A binder at this site on chorismate mutase faces mixed chemistry: acidic side chains lie beside small nonpolar patches on the helices, while the adjoining loops expose polar backbone. Covering such a surface means displacing water and making up for the hydrogen bonds it provided.

The target sequence is: MPVRGIRGATTVACDQQQDVLASTSELLEQMQRVNSFALPEIAAVLFTATSDIHSVFPARAARNMGWGQVPLLCFQEVETEGALPLCIRILILWNTDLNQDQIKHVYLHGAEILRPDLISE

The starting binder, a nanobody, is: EVQLQASGGGLVQAGGSLRLSCAASGSFVALIYMAWYRQSPGKERELVAKSFGRYTKYADSVKGRFTISNDAAKNTVDLQMNSLKPEDTAVYYCNARYLGDYGGLFSLGDVWGQGTQVTVSS

Predicted complex (target, then binder):
């Protein structure tokens, strides 16, 4: 059974714990809904946050949603000129027999500009 | 539970202006966004404008004429509608997406307000 990557991104309204948790929860929920994965199939979830987000670890949202047995790790996003502010990205590593081109990636709110392809439509 | 209260609809002549307002109340961890939708007779409900922090999204048909604004302290979102046209006639609905806490478990919610009629006469 191969491992496939699910990409997700969203923006946060402001750097407050409740807003970071809410936007991260929304993104996780939608990534699960459109791919229909079960938590035991997930190898890991990796989070990045831009440097303007420091009120809470985004991974806390996954724990609060009942993903406590899923391996989680948070990183700071690489700072680049012109990068989208207040942005959270998620990479989910999923054990599945699906091909990578069958994986549905999710981009929400301000992060809709990060959609890598119009082919994921 | 979250409730939305909308106000500000009515009758106006073409070229006129109206301002809609929507307030969220109730128990939630956070609002994610608030939005305005509209529905004309015989058509599907369509997004008019959405407010998410510093990001806004508008339907193409209203860009430059409508402005959405929010007040996070009051949990309100307003829609300023200028240069109104007869085709803007519809029932306008406020919508919010929020994070709730149900016995220590986070869950997403989605709520709609009552519609308010906007009628633009020629």
């Amino acid at each position: 059974m191969p491992v496939r990557g699910i990409r997700g991104a969203t923006t946060v309204a402001c750097d407050q714990q409740q807003d970071v948790l809410a936007s991260t929860s929304e993104l996780l929920e939608q990534m699960q809904r459109v791919n229909s994965f079960a938590l035991p199939e997930i190898a890991a979830v990796l989070f990045t946050a831009t440097s303007d987000i420091h009120s809470v670890f985004p991974a806390r949202a996954a724990r609060n949603m009942g993903w406590g047995q899923v391996p989680l790790l948070c990183f700071q996003e690489v700072e680049t000129e012109g990068a989208l502010p207040l942005c959270i990205r998620i990479l989910i590593l999923w054990n599945t027999d699906l091909n990578q081109d069958q994986i549905k990636h999710v981009y929400l709110h301000g992060a809709e500009i990060l959609r890598p392809d119009l082919i994921s439509e | 539970e979250v409730q939305l209260q909308a106000s500000g609809g009515g009758l106006v002549q073409a070229g006129g202006s109206l301002r809609l307002s929507c307030a969220a109340s109730g128990s939630f961890v956070a609002l994610i966004y608030m939005a305005w939708y509209r529905q004309s007779p015989g058509k599907e409900r369509e997004l008019v404008a959405k407010s998410f922090g510093r990001y806004t999204k508008y339907a193409d048909s209203v860009k430059g004429r409508f402005t959405i604004s929010n007040d996070a302290a009051k949990n309100t979102v307003d829609l300023q509608m200028n240069s109104l046209k007869p085709e803007d006639t519809a029932v306008y609905y406020c919508n919010a997406r929020y994070l709730g806490d149900y016995g220590g478990l986070f869950s997403l919610g989605d709520v709609w307000g009552q519609g308010t009629q906007v009628t633009v006469s020629s």

Every structure and outcome here is computed, and none has been checked by experiment. Residues are numbered sequentially along each chain, without an antibody scheme. Each variant is made from the best design so far, called the parent.

Flagging I32H with Y33D in CDR1: probably far looser than the parent. In the parent, I32 lies against target A22 and E26, and Y33 against target H109. The variant cannot be placed reliably, so its contacts are unknown. Making both side chains more polar may spoil their packing, and neither swap is kept.

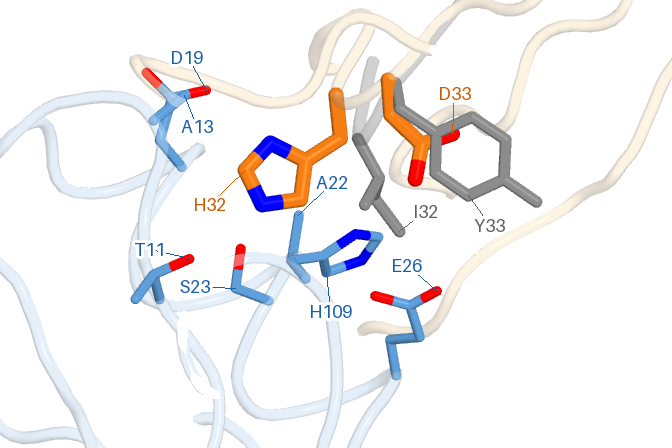
I32H and Y33D overlaid on the parent's pose, with old side chains gray, new ones orange and target residues, including A22, E26 and H109, blue. These views use one predicted model apiece and draw its polar contacts as dashes; the discussion ignores those that don't recur across predictions.

The F52H and R54P variant, set against the parent, is a stronger predicted binder. In CDR2, H52 keeps the phenylalanine's contacts with target T11, V12 and H109 and adds hydrogen bonds to the threonine's side chain and backbone. P54 rests on target A13, whereas arginine only grazed target P85. Either swap could contribute, and both carry forward.

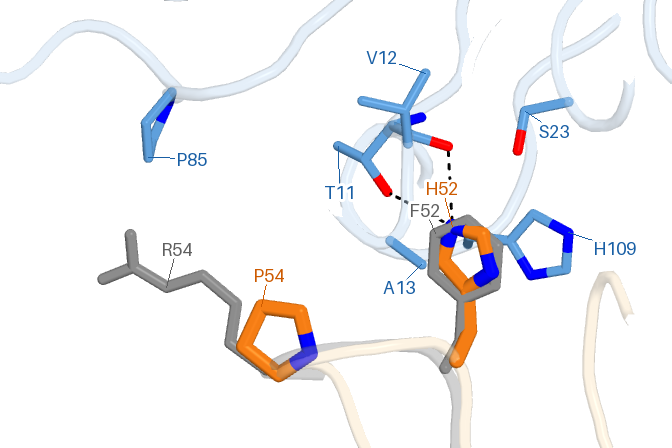
F52H and R54P beside target T11, V12, A13, P85 and H109.

Swapped into the parent, L31I boosts modelled binding. This CDR1 residue only brushes target D19 before and after, so its own contacts do not explain the gain. Binder L99 newly meets target S25, suggesting an indirect adjustment. This variant becomes the parent.

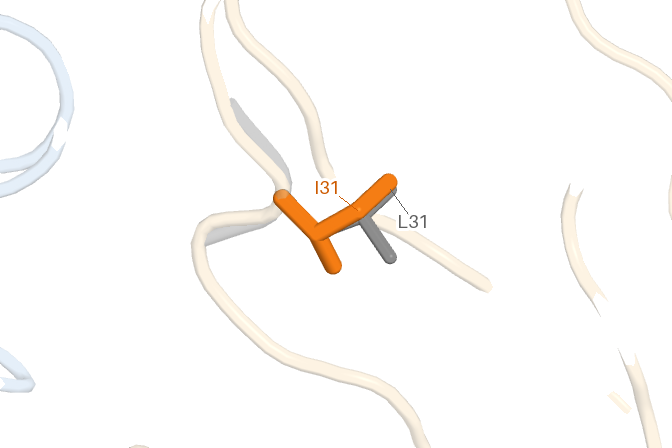
L31I, with no target residue close enough to draw.

Flagging H52F with P54R: probably looser than the parent. This reversal removes the hydrogen bonds to target T11 and the proline's contact with target A13. Phenylalanine covers the same patch as histidine but has no ring nitrogen, a plausible reason for the loss. The parent stays.

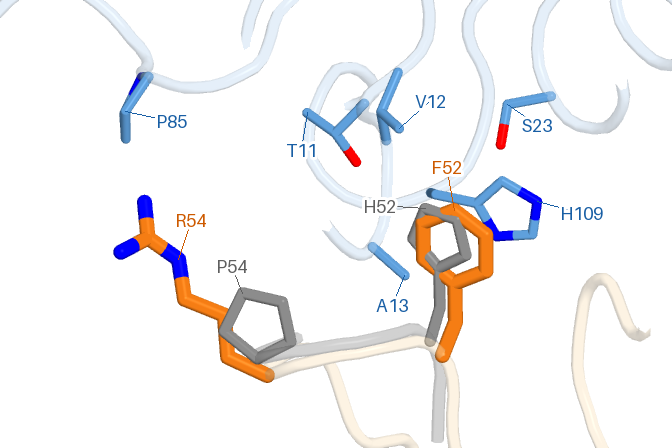
H52F and P54R near target T11, V12, A13, P85 and H109.

The K50R variant, set against the parent, is predicted to be an equivalent binder. Lysine at this CDR2 position just reaches target H109, and arginine adds only a glancing approach to target E112. Neither forms a salt bridge, and lysine is retained.

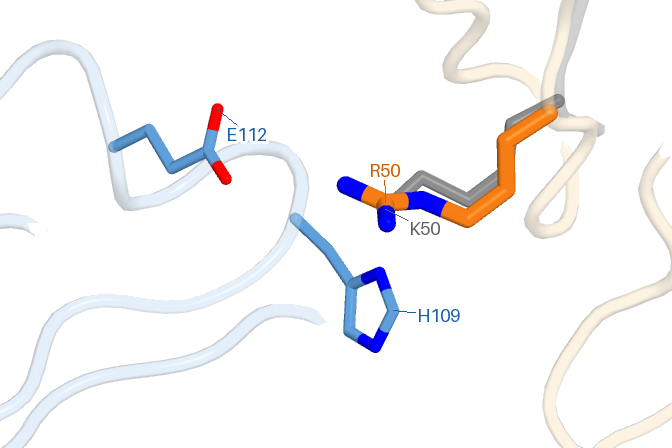
K50R with target H109 and E112.

Swapped into the parent, Y55L and L108S impair computed binding. Y55 in CDR2 lies against target T11, L84 and G110 and hydrogen-bonds to the backbone of target P85, while leucine hardly engages. In CDR3, S108 trades packing across target S25, E26 and E29 for hydrogen bonds to the last of these. The new bonds apparently cannot repay the combined losses, and the pair is dropped.

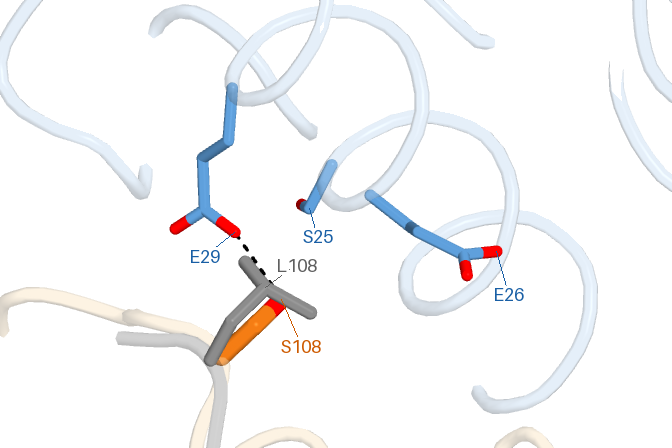
L108S facing target S25, E26 and E29.

Flagging G53N with K57R in CDR2: probably indistinguishable from the parent. Position 53 stays at the fringe of target A13, and arginine loses the lysine's salt bridge to target E112. That bridge may therefore be dispensable, at least in this pairing. The parent is unchanged.

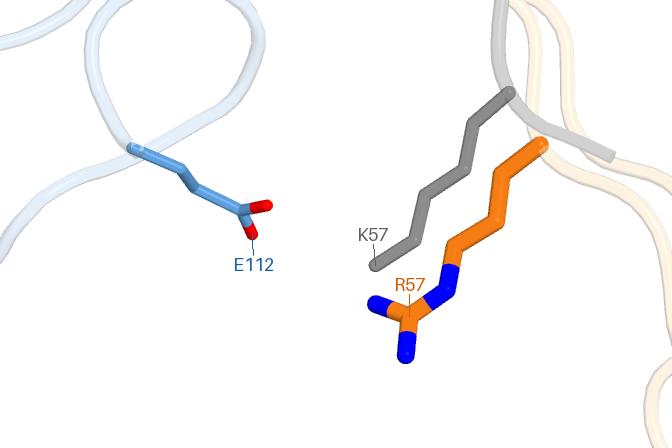
K57R beside target E112.

The K57Y and R97G variant is expected to bind far more weakly than the parent. It removes salt bridges from K57 to target E112 and from R97, in CDR3, to target E29, and no dependable pose emerges. Losing both positive charges plausibly hurts on this acidic surface, and glycine may also loosen the loop. Neither swap is kept.

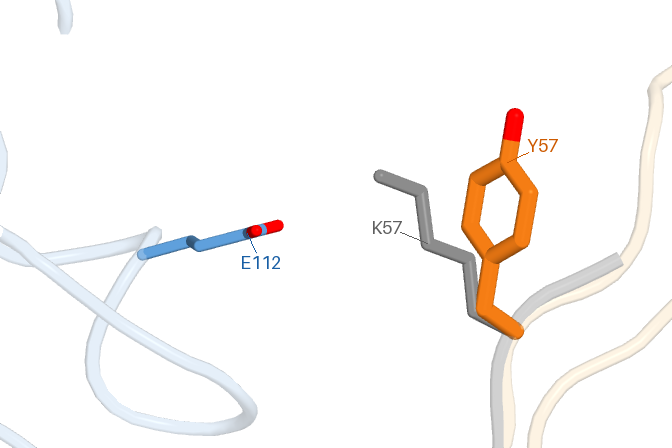
K57Y overlaid on the parent's pose, near target E112.

Swapped into the parent, F106Y leaves predicted binding about the same. Both rings at this CDR3 position meet target L21 and N64, and the backbone hydrogen bond to the latter survives, although contact with target M65 fades. The added hydroxyl seems tolerated, but phenylalanine stays.

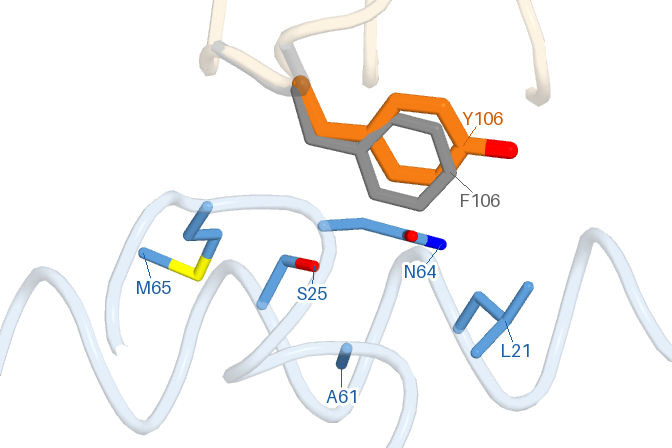
F106Y among target L21, A61, N64 and M65.

Flagging K50S with L105R: probably level with the parent. Serine gives up a marginal contact with target H109. In CDR3, R105 keeps the leucine's contact with target M65 and extends to target G66, perhaps because arginine's hydrocarbon stem can stand in for leucine. The pair is not adopted.

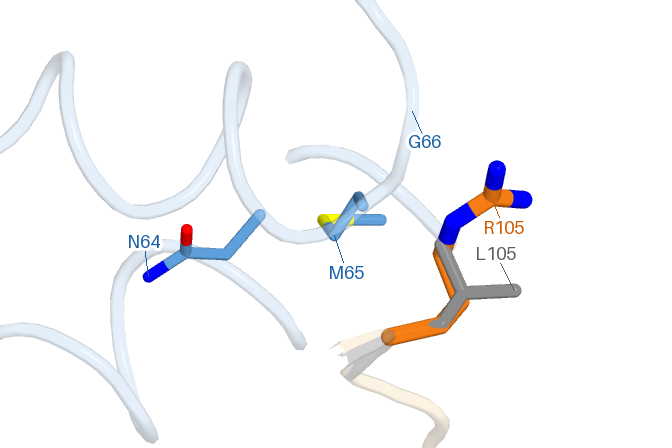
L105R alongside target N64, M65 and G66.

The I32V and F106R variant, set against the parent, is an equivalent binder in the model. Valine still covers target A22 and E26. R106 loses packing against target L21 and M65, but keeps the backbone bond to target N64 and adds a hydrogen bond to target Q18, which may compensate. The parent remains.

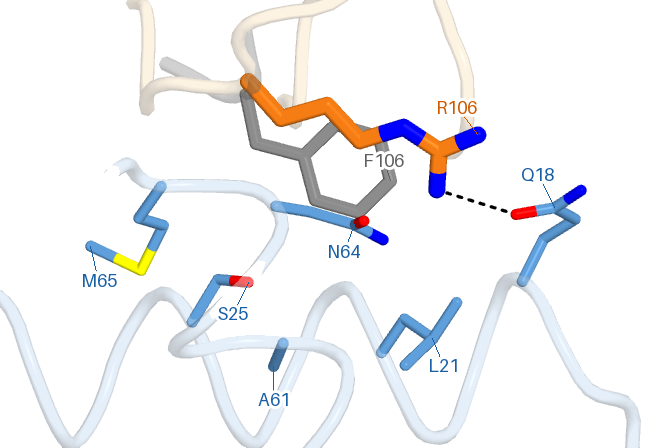
F106R with target Q18, L21, N64 and M65.

Swapped into the parent, P54R and D101V boost predicted binding. Arginine gives up the contact with target A13 and only skims target P85 and L86, while position 101 in CDR3 has no lasting contact either way. Binder F106 gains target A61, but the contacts offer no clear explanation, and neither swap can be credited alone. Both carry forward.

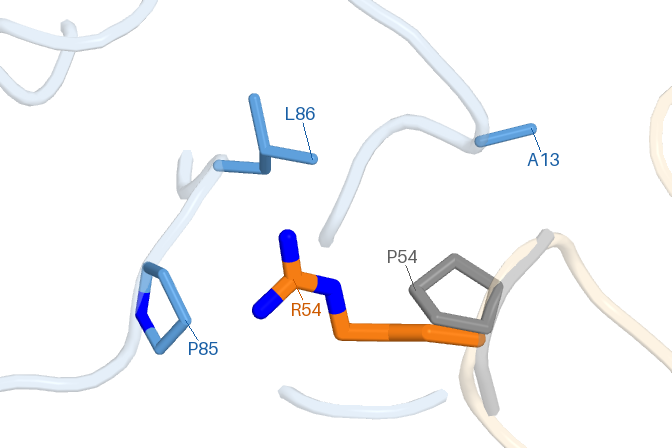
P54R near target A13, P85 and L86.

Flagging F106I with L108V: probably far looser than the parent. I106 holds on to target N64 but loses target L21, A61 and M65, and V108 no longer reaches target E29. These smaller side chains, both branched close to the backbone, may leave neighbouring patches underfilled at once. The pair is discarded.

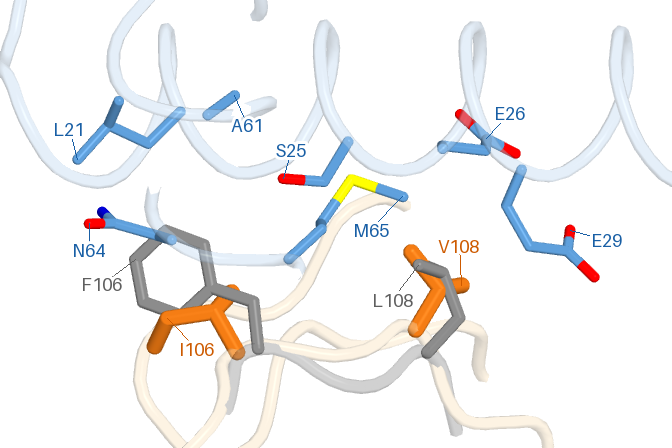
F106I and L108V with target L21, E26, E29, A61, N64 and M65.

The H52F and F106Y variant, set against the parent, is a weaker predicted binder. Y106 preserves the ring's contacts and adds a hydrogen bond to target N64, whereas F52 forfeits the hydrogen bonds to target T11. Because F106Y alone was neutral in an earlier parent, the histidine's loss is the likelier cause. The parent stays.

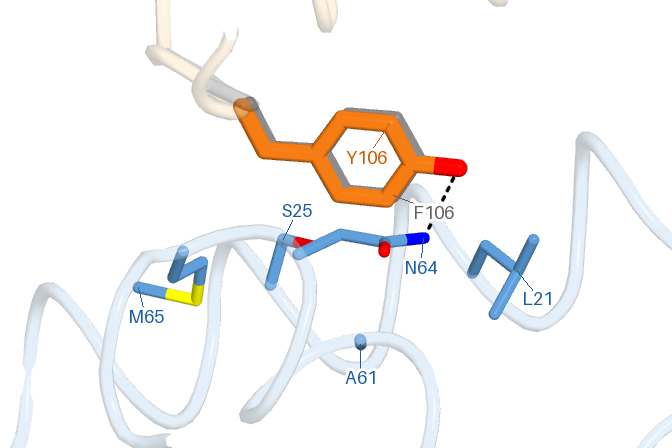
F106Y beside target L21, S25, A61, N64 and M65.

Swapped into the parent, A30F and Y55R severely impair modelled binding. In the parent, A30 in CDR1 sits against target Q18, and Y55 spans target T11, L84 and G110. The variant has no trustworthy pose, so crowding at position 30 and loss of the tyrosine's fit are only possible explanations. Both swaps are dropped.

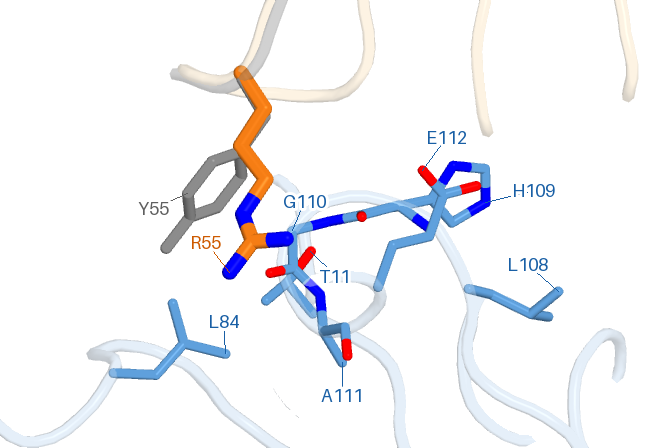
Y55R overlaid on the parent's pose, among target T11, L84, H109, G110 and E112.

Flagging R54Y with L108I: probably indistinguishable from the parent. Isoleucine covers target S25, E26 and E29 as leucine does. Y54 settles against target P85 and L86 and bonds to the proline's backbone, but binder H52 and Y55 each lose some contact with target T11. Gains and losses may cancel, and the parent is retained.

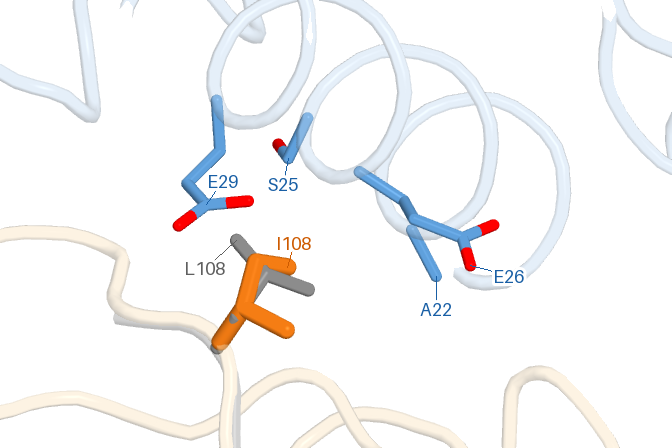
L108I facing target A22, S25, E26 and E29.

The L99D and F106L variant is computed to bind far more weakly than the parent. D99 in CDR3 still meets target A22, but puts a negative charge against a nonpolar spot on an acidic helix. L106 loses the ring's packing and the backbone bond to target N64, merely grazing target S25. Either could be costly, and neither is kept.

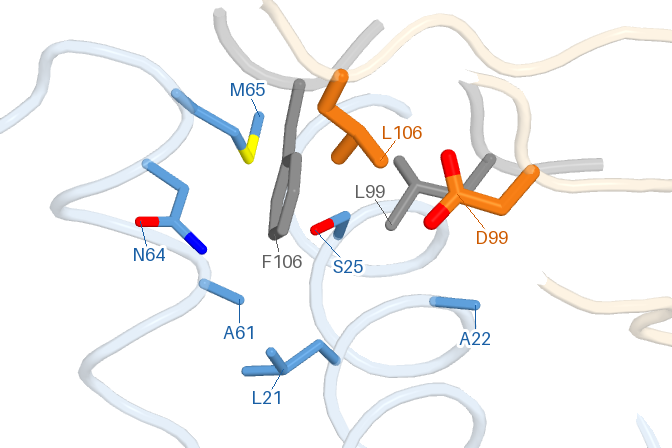
F106L and L99D near target L21, A22, S25, N64 and M65.

Swapped into the parent, H52Y impairs predicted binding. Tyrosine retains only target H109, losing the hydrogen bonds to target T11 and the packing along target T11, V12 and A13. Binder Y55 and K57 also lose contacts, suggesting that the larger ring unsettles CDR2. Histidine stays.

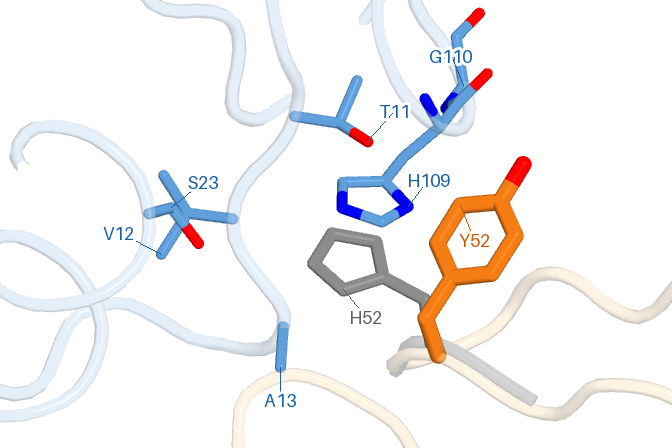
H52Y with target T11, V12, A13 and H109.

The best design overall carries L31I, F52H and D101V, with position 54 back at its original arginine. It is predicted to bind far better than the starting nanobody, through a confidently modelled interface.

Its sequence is: EVQLQASGGGLVQAGGSLRLSCAASGSFVAIIYMAWYRQSPGKERELVAKSHGRYTKYADSVKGRFTISNDAAKNTVDLQMNSLKPEDTAVYYCNARYLGVYGGLFSLGDVWGQGTQVTVSS

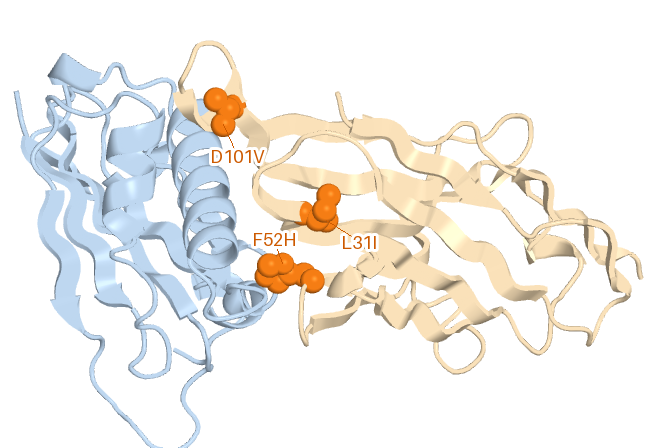
The final complex, with the target pale blue, the binder pale orange and side chains that differ from the start as orange spheres.

For this target, the predictions favor a compact, hydrogen-bonding histidine at binder position 52 against target T11, over either phenylalanine or tyrosine. They also favor keeping the aromatic Y55 beside it, a nonpolar isoleucine or valine at 32 next to Y33, a small residue at 30, and a positive R97 facing target E26 and E29, although these preferences rest on paired swaps. I31 and V101 belong to the favored design without any clear contact role.

Along CDR3, the predictions favor nonpolar L99 over target A22, leucine or isoleucine at 108, and a large residue at 106 that preserves the backbone bond to target N64, whether phenylalanine, tyrosine or arginine. Binder positions 50, 53, 54 and 105 appear more permissive. The combinations to avoid are those that shrink 106 and 108 together, put aspartate into the packing positions 33 or 99, or strip both positive charges that pair with the target's glutamates.